# Exploring nanobody mutations against a HEPN domain protein

The target is a HEPN domain protein from Desulfurococcaceae: MSMEYVDLLRSRAKRYLESALNNLLSNRFDVAIVEAEIASQLALKALIAKIGFEPPRTHMVRQLFSFIIDNRLLPENMLNIIRNYVKKNREKLIILERARIVGQYGASDVDRDEAEIAVNTAREVLGVVEKLWEMVV

The starting nanobody, numbered sequentially along its chain: QVQLQESGGGLVQAGGSLRLSCAASGYTDNIILMGWYRQAPGKEREFVAAIIELGITAYADSVKGRFTISRDNAKNTVYLQMNSLKPEDTAVYYCAASKSLIGEWDYWGQGTQVTVSS

Every structure and every effect on binding described here is predicted by computation, and none is measured.

## 1. I32→R

With I32→R, predicted binding deteriorates sharply versus the starting design. In the binder's CDR1, I32 rests against target R123. The variant yields no reliable model of the complex, so repulsion between the two arginines is only a plausible explanation. The starting design remains the current lead.

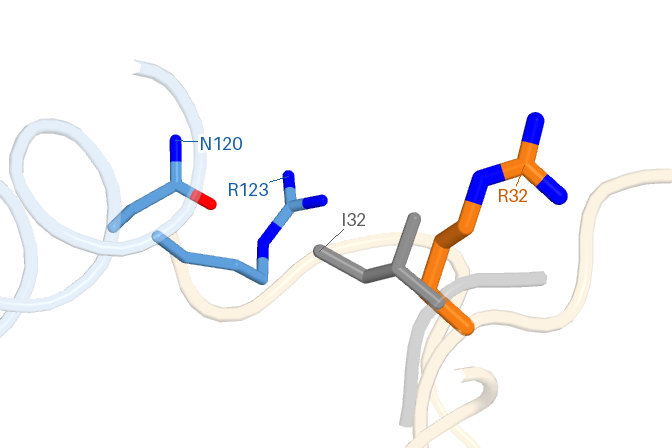
I32→R beside target N120 and R123, with the old side chain gray, the new one orange and target residues blue. Here and below, any dashes link polar atoms that lie close in one sampled model; a bond that most other predictions lack is treated as absent in the text.

## 2. I102→T/G103→P

The I102→T/G103→P variant is predicted to bind more tightly than the current lead. In CDR3, I102 lies against target E116, whereas the smaller threonine only grazes target R112 and E116. Proline gives up the glycine's backbone hydrogen bond to E116 but settles against R112, and it may stiffen the loop. This comparison cannot divide the credit, and both mutations carry forward.

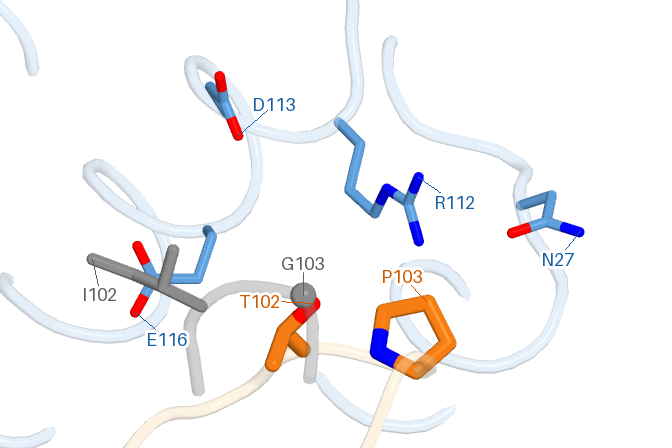
I102→T/G103→P with target N27, R112, D113 and E116.

## 3. S100→R

Should the binder carry S100→R, its affinity is expected to rise. The CDR3 serine hardly reaches target E116, while the long, positive arginine forms a salt bridge with it. Binder T102 also gains a hydrogen bond to E116, and binder P103 and W105 now meet target L25, suggesting that the whole loop sits better. This variant becomes the current lead.

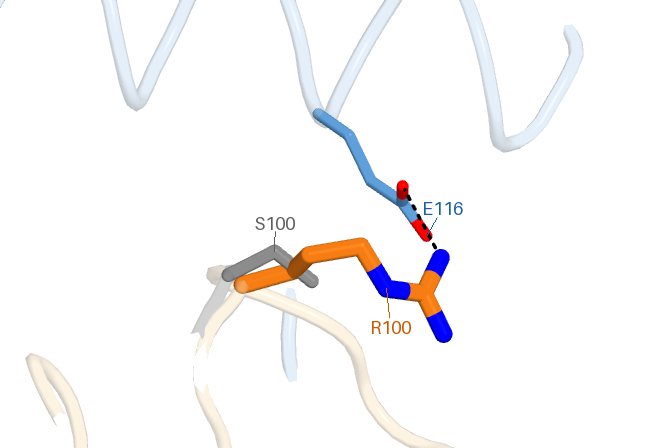
S100→R with target E116.

## 4. A50→V/L101→V

Between A50→V/L101→V and the current lead, the predicted advantage goes to the lead by a wide margin. In CDR2, A50 skims target L25, and valine adds only a glancing contact with target L21. In CDR3, shortening L101 trades target V119 and R123 for E116 while keeping N120.

Despite some new contacts elsewhere, binder F47 loses target L25, binder I52 loses L21, and binder Y59 loses its hydrogen bond to target N22. Either mutation could be responsible, and neither is kept.

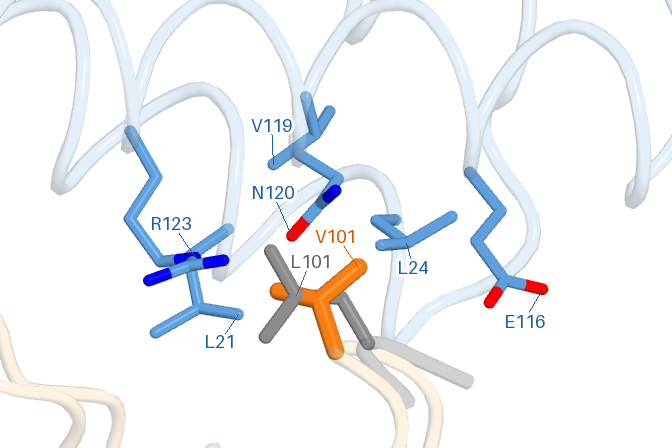
L101→V with target L21, L24, E116, V119, N120 and R123.

## 5. I56→N/P103→R

The thing to know about I56→N/P103→R is that it greatly weakens the predicted interaction. In the lead, CDR2 residue I56 lies along target K14, L17 and E18, and binder P103 touches target L25 and R112. No dependable arrangement emerges for the variant. Lost hydrophobic surface at 56 or a positive charge near R112 could each contribute, and both mutations are dropped.

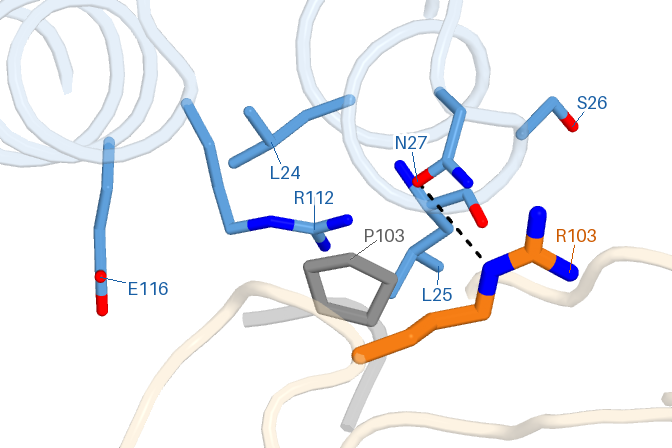
P103→R with target L24, L25, S26, N27, R112 and E116.

## 6. P103→H

With P103→H, modelled binding deteriorates markedly versus the current lead. Histidine gives up the proline's contacts with target L25 and R112 and merely brushes target E116. Binder R100 loses its salt bridge, and even L54 in CDR2 changes partners, suggesting that the larger ring shifts the binder's seating. Proline stays.

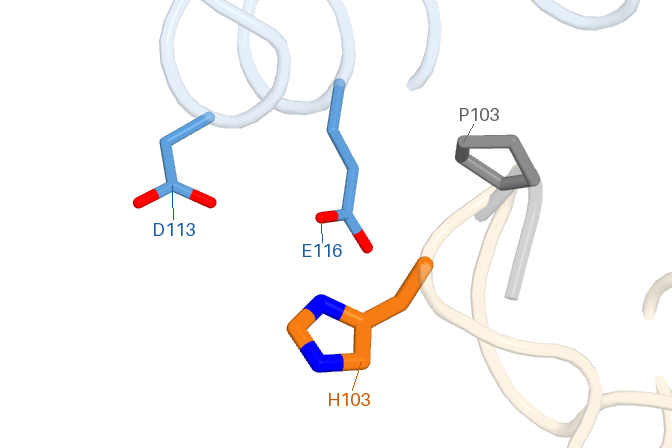
P103→H with target D113 and E116, the old binder superimposed on the new pose.

## 7. I32→G

The I32→G variant is predicted to bind far more loosely than the current lead. Glycine removes the CDR1 side chain that leans on target R123, and the complex can no longer be modelled with confidence. Since arginine also fares badly here, the isoleucine's nonpolar bulk probably matters, and it is retained.

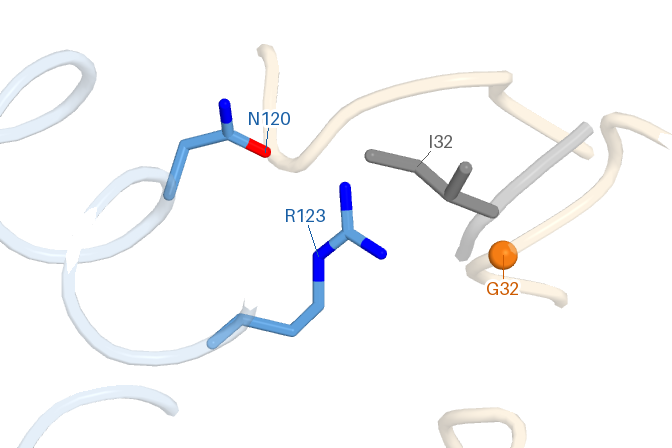
I32→G with target N120 and R123.

## 8. L54→F/A58→G

Should the binder carry L54→F/A58→G, both in CDR2, its computed affinity falls steeply. Phenylalanine keeps the leucine's contacts with target L126 and E130 and adds G127. Glycine nearly loses touch with target L21 and N22, where the alanine's methyl group sits. Either the missing methyl or the bulkier ring may be costly, and neither mutation carries forward.

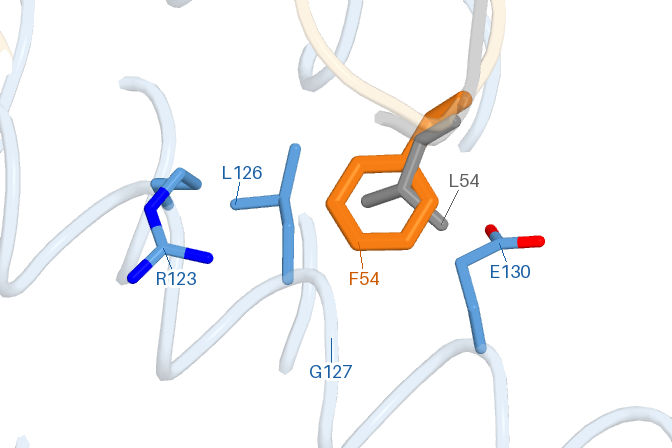
L54→F with target R123, L126, G127 and E130.

## 9. I52→V/E104→D

Set I52→V/E104→D against the current lead, and the predictions strongly favor keeping the lead. Each side chain loses one carbon. In CDR2, I52 spans target L21 and R123, but valine reaches only R123. In CDR3, aspartate keeps the glutamate's salt bridge to target R112 without its close packing. Binder E53, T102 and P103 lose contacts too, so reach seems to matter at one or both mutated positions.

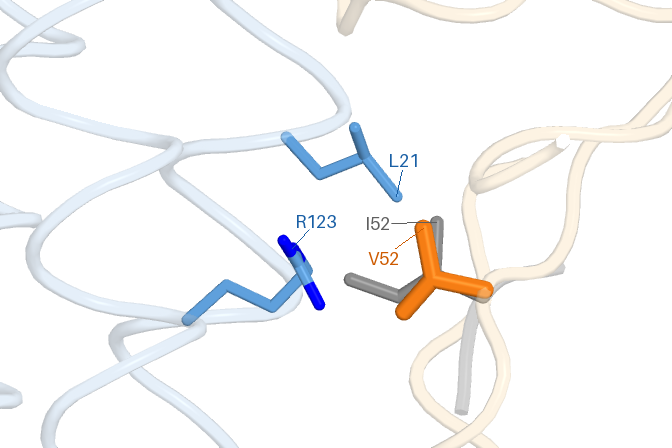
I52→V with target L21 and R123.

## 10. P103→E

The point about P103→E is that it weakens the modelled interaction. Glutamate forms a salt bridge with target R112 but lacks the proline's contact with target L25. Meanwhile, binder E104 loses its own bridge to R112, and binder T102 its hydrogen bond to target E116. The new charge pair apparently just replaces an existing one, and the lead stands.

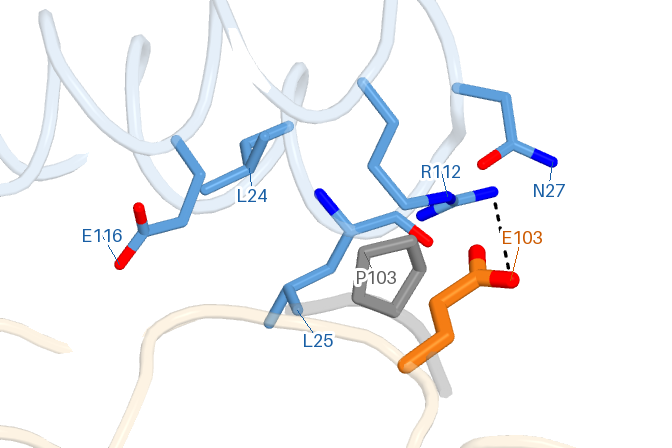
P103→E with target L24, L25, N27, R112 and E116.

## 11. P103→K

With P103→K, predicted binding falls far below that of the current lead. Lysine still touches target R112 and makes a backbone hydrogen bond to target E116, but contact with target L25 disappears, as does binder R100's salt bridge. A flexible, positive side chain seems a poor substitute for the compact ring, and it is not kept.

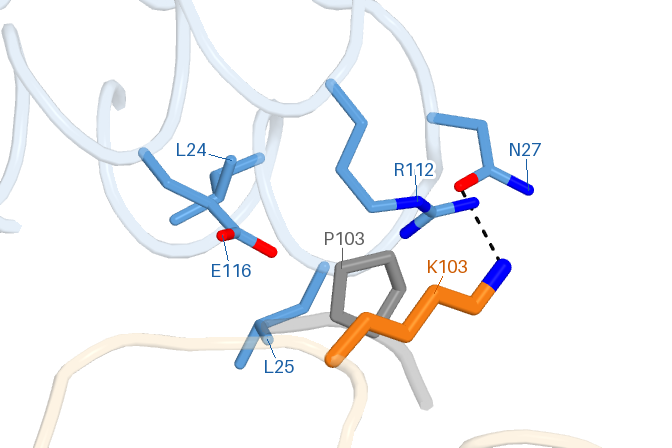
P103→K with target L24, L25, N27, R112 and E116.

## 12. A58→L

The A58→L variant is expected to be a much looser binder than the current lead. Leucine adds target E18 to the alanine's contacts with L21 and N22, yet binder F47, I52 and L54 lose target L25, L21 and E130, respectively. The extra bulk probably props the surfaces apart, so alanine stays.

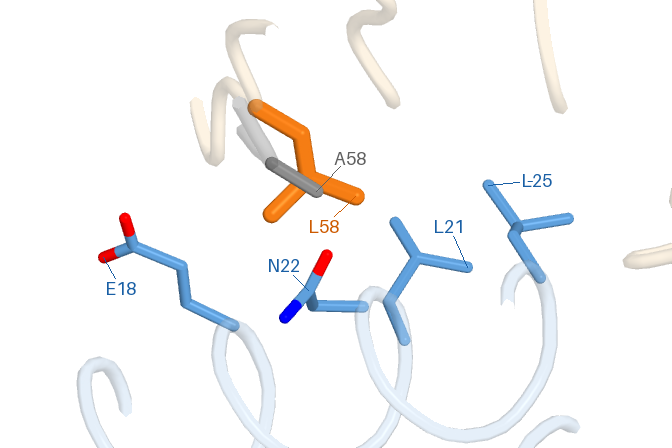
A58→L with target E18, L21, N22 and L25.

## 13. A58→Q/L101→F

Should the binder carry A58→Q/L101→F, its predicted affinity drops sharply. Both mutations enlarge binder side chains that already meet the target: A58 at target L21 and N22, and L101 at target V119, N120 and R123. Crowding is plausible, but there is no trustworthy model of the complex to show it. Both are discarded.

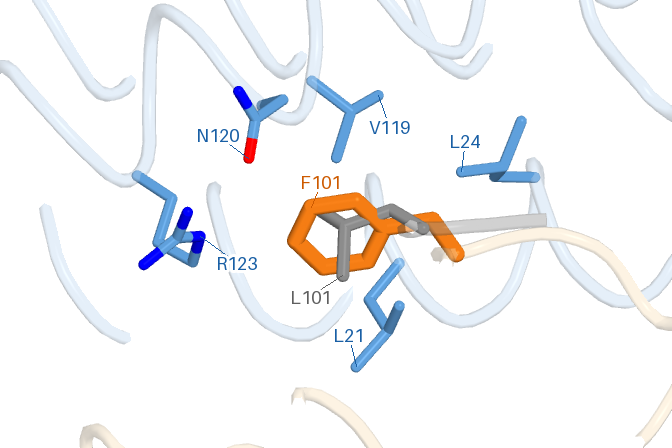
L101→F with target L21, L24, V119, N120 and R123.

## 14. Y59→D

Y59→D versus the current lead is a tie in predicted binding. This CDR2 residue hydrogen-bonds to target N22 through its backbone, which aspartate does too. Binder T102 loses its hydrogen bond to target E116 at no evident cost. The lead is unchanged.

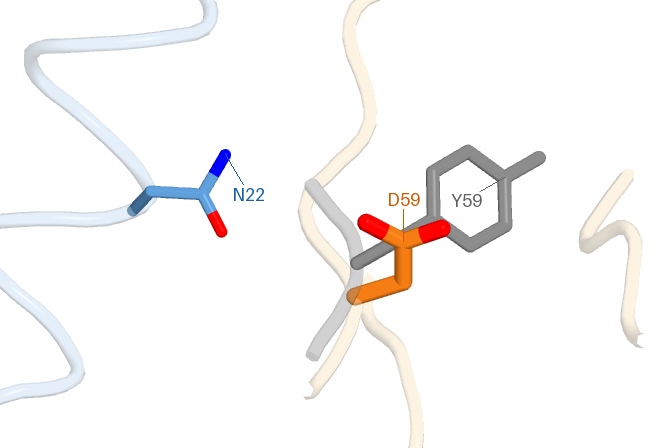
Y59→D with target N22.

## 15. Y59→R

The thing to know about Y59→R is that it leaves the computed interaction about as strong as before. The backbone hydrogen bond to target N22 fades to a light touch. With either charge tolerated, the side chain at binder position 59 appears to contribute little. Tyrosine remains.

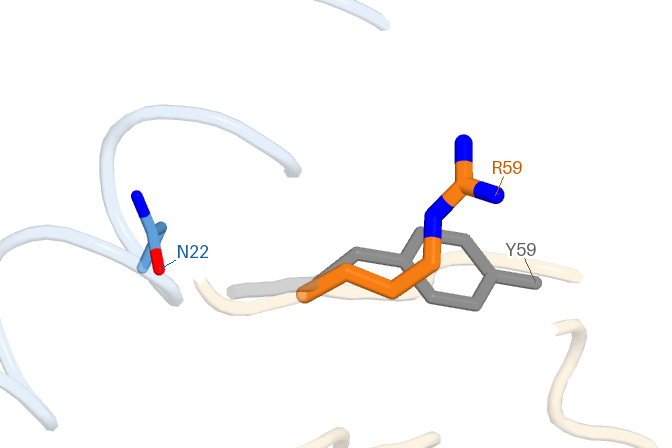
Y59→R with target N22.

## 16. L101→I

With L101→I, predicted binding improves over the current lead. Isoleucine keeps the leucine's contacts with target V119, N120 and R123, adds target L24, and makes a backbone hydrogen bond to N120. Binder L54 also exchanges target E130 for R123 and G127. Branching nearer the backbone, without valine's loss of size, seems to suit this partly hydrophobic patch. This variant becomes the current lead.

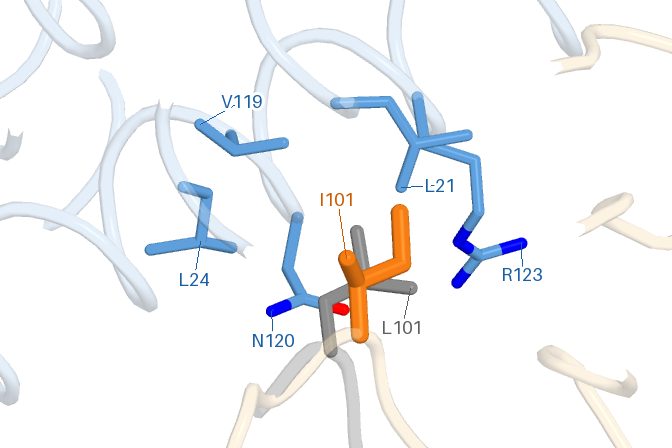
L101→I with target L21, L24, V119, N120 and R123.

## 17. P103→G

The P103→G variant is predicted to bind more loosely than the current lead. Restoring glycine recovers the backbone hydrogen bond to target E116 but sacrifices the proline's packing against target L24, L25, R112 and E116. Binder I52 also loses target L21. This reversion shows that proline helps in its own right here, perhaps through both shape and rigidity, and it stays.

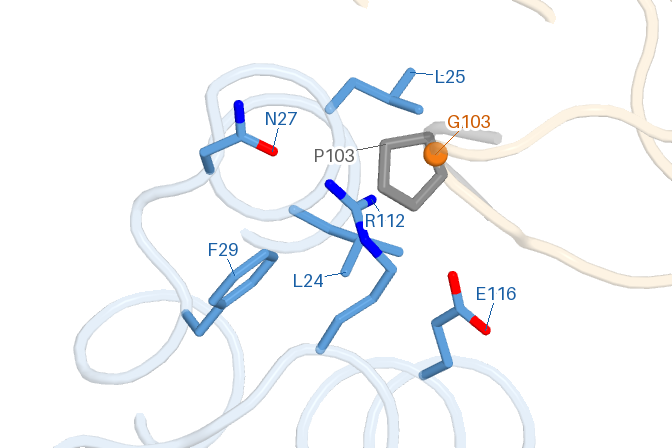
P103→G with target L24, L25, N27, F29, R112 and E116.

## What this target wants from a binder

The best design carries S100→R/L101→I/I102→T/G103→P. It is predicted to bind far better than the start, with a confidently modelled interface.

Its sequence: QVQLQESGGGLVQAGGSLRLSCAASGYTDNIILMGWYRQAPGKEREFVAAIIELGITAYADSVKGRFTISRDNAKNTVYLQMNSLKPEDTAVYYCAASKRITPEWDYWGQGTQVTVSS

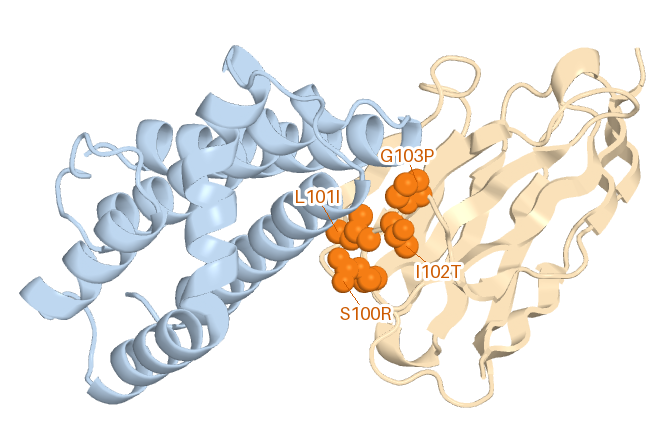
The final complex, with the target pale blue, the binder pale orange and side chains that differ from the start as orange spheres.

The predictions favor a CDR3 that combines complementary charges with compact nonpolar side chains. Binder R100 and E104 pair with target E116 and R112, respectively, while binder I101, P103 and W105, helped by framework F47, cover target L24, L25 and V119. Binder T102 hydrogen-bonds to E116, though its separate value is untested.

Elsewhere, they favor keeping binder I32, I52, E53 and L54 around target R123, with E53 supplying a salt bridge. Binder I56 and the small A58 lie along the target helix from K14 to N22, and position 59 tolerates either charge. The evidence for binder I52, L54 and I56 comes only from contacts and paired mutations, and E53 is never varied.

The predictions disfavor arginine or glycine at binder position 32, added bulk at 58, and every tested replacement for proline at 103. A new contact tends not to pay when it costs neighboring residues the ones they already make.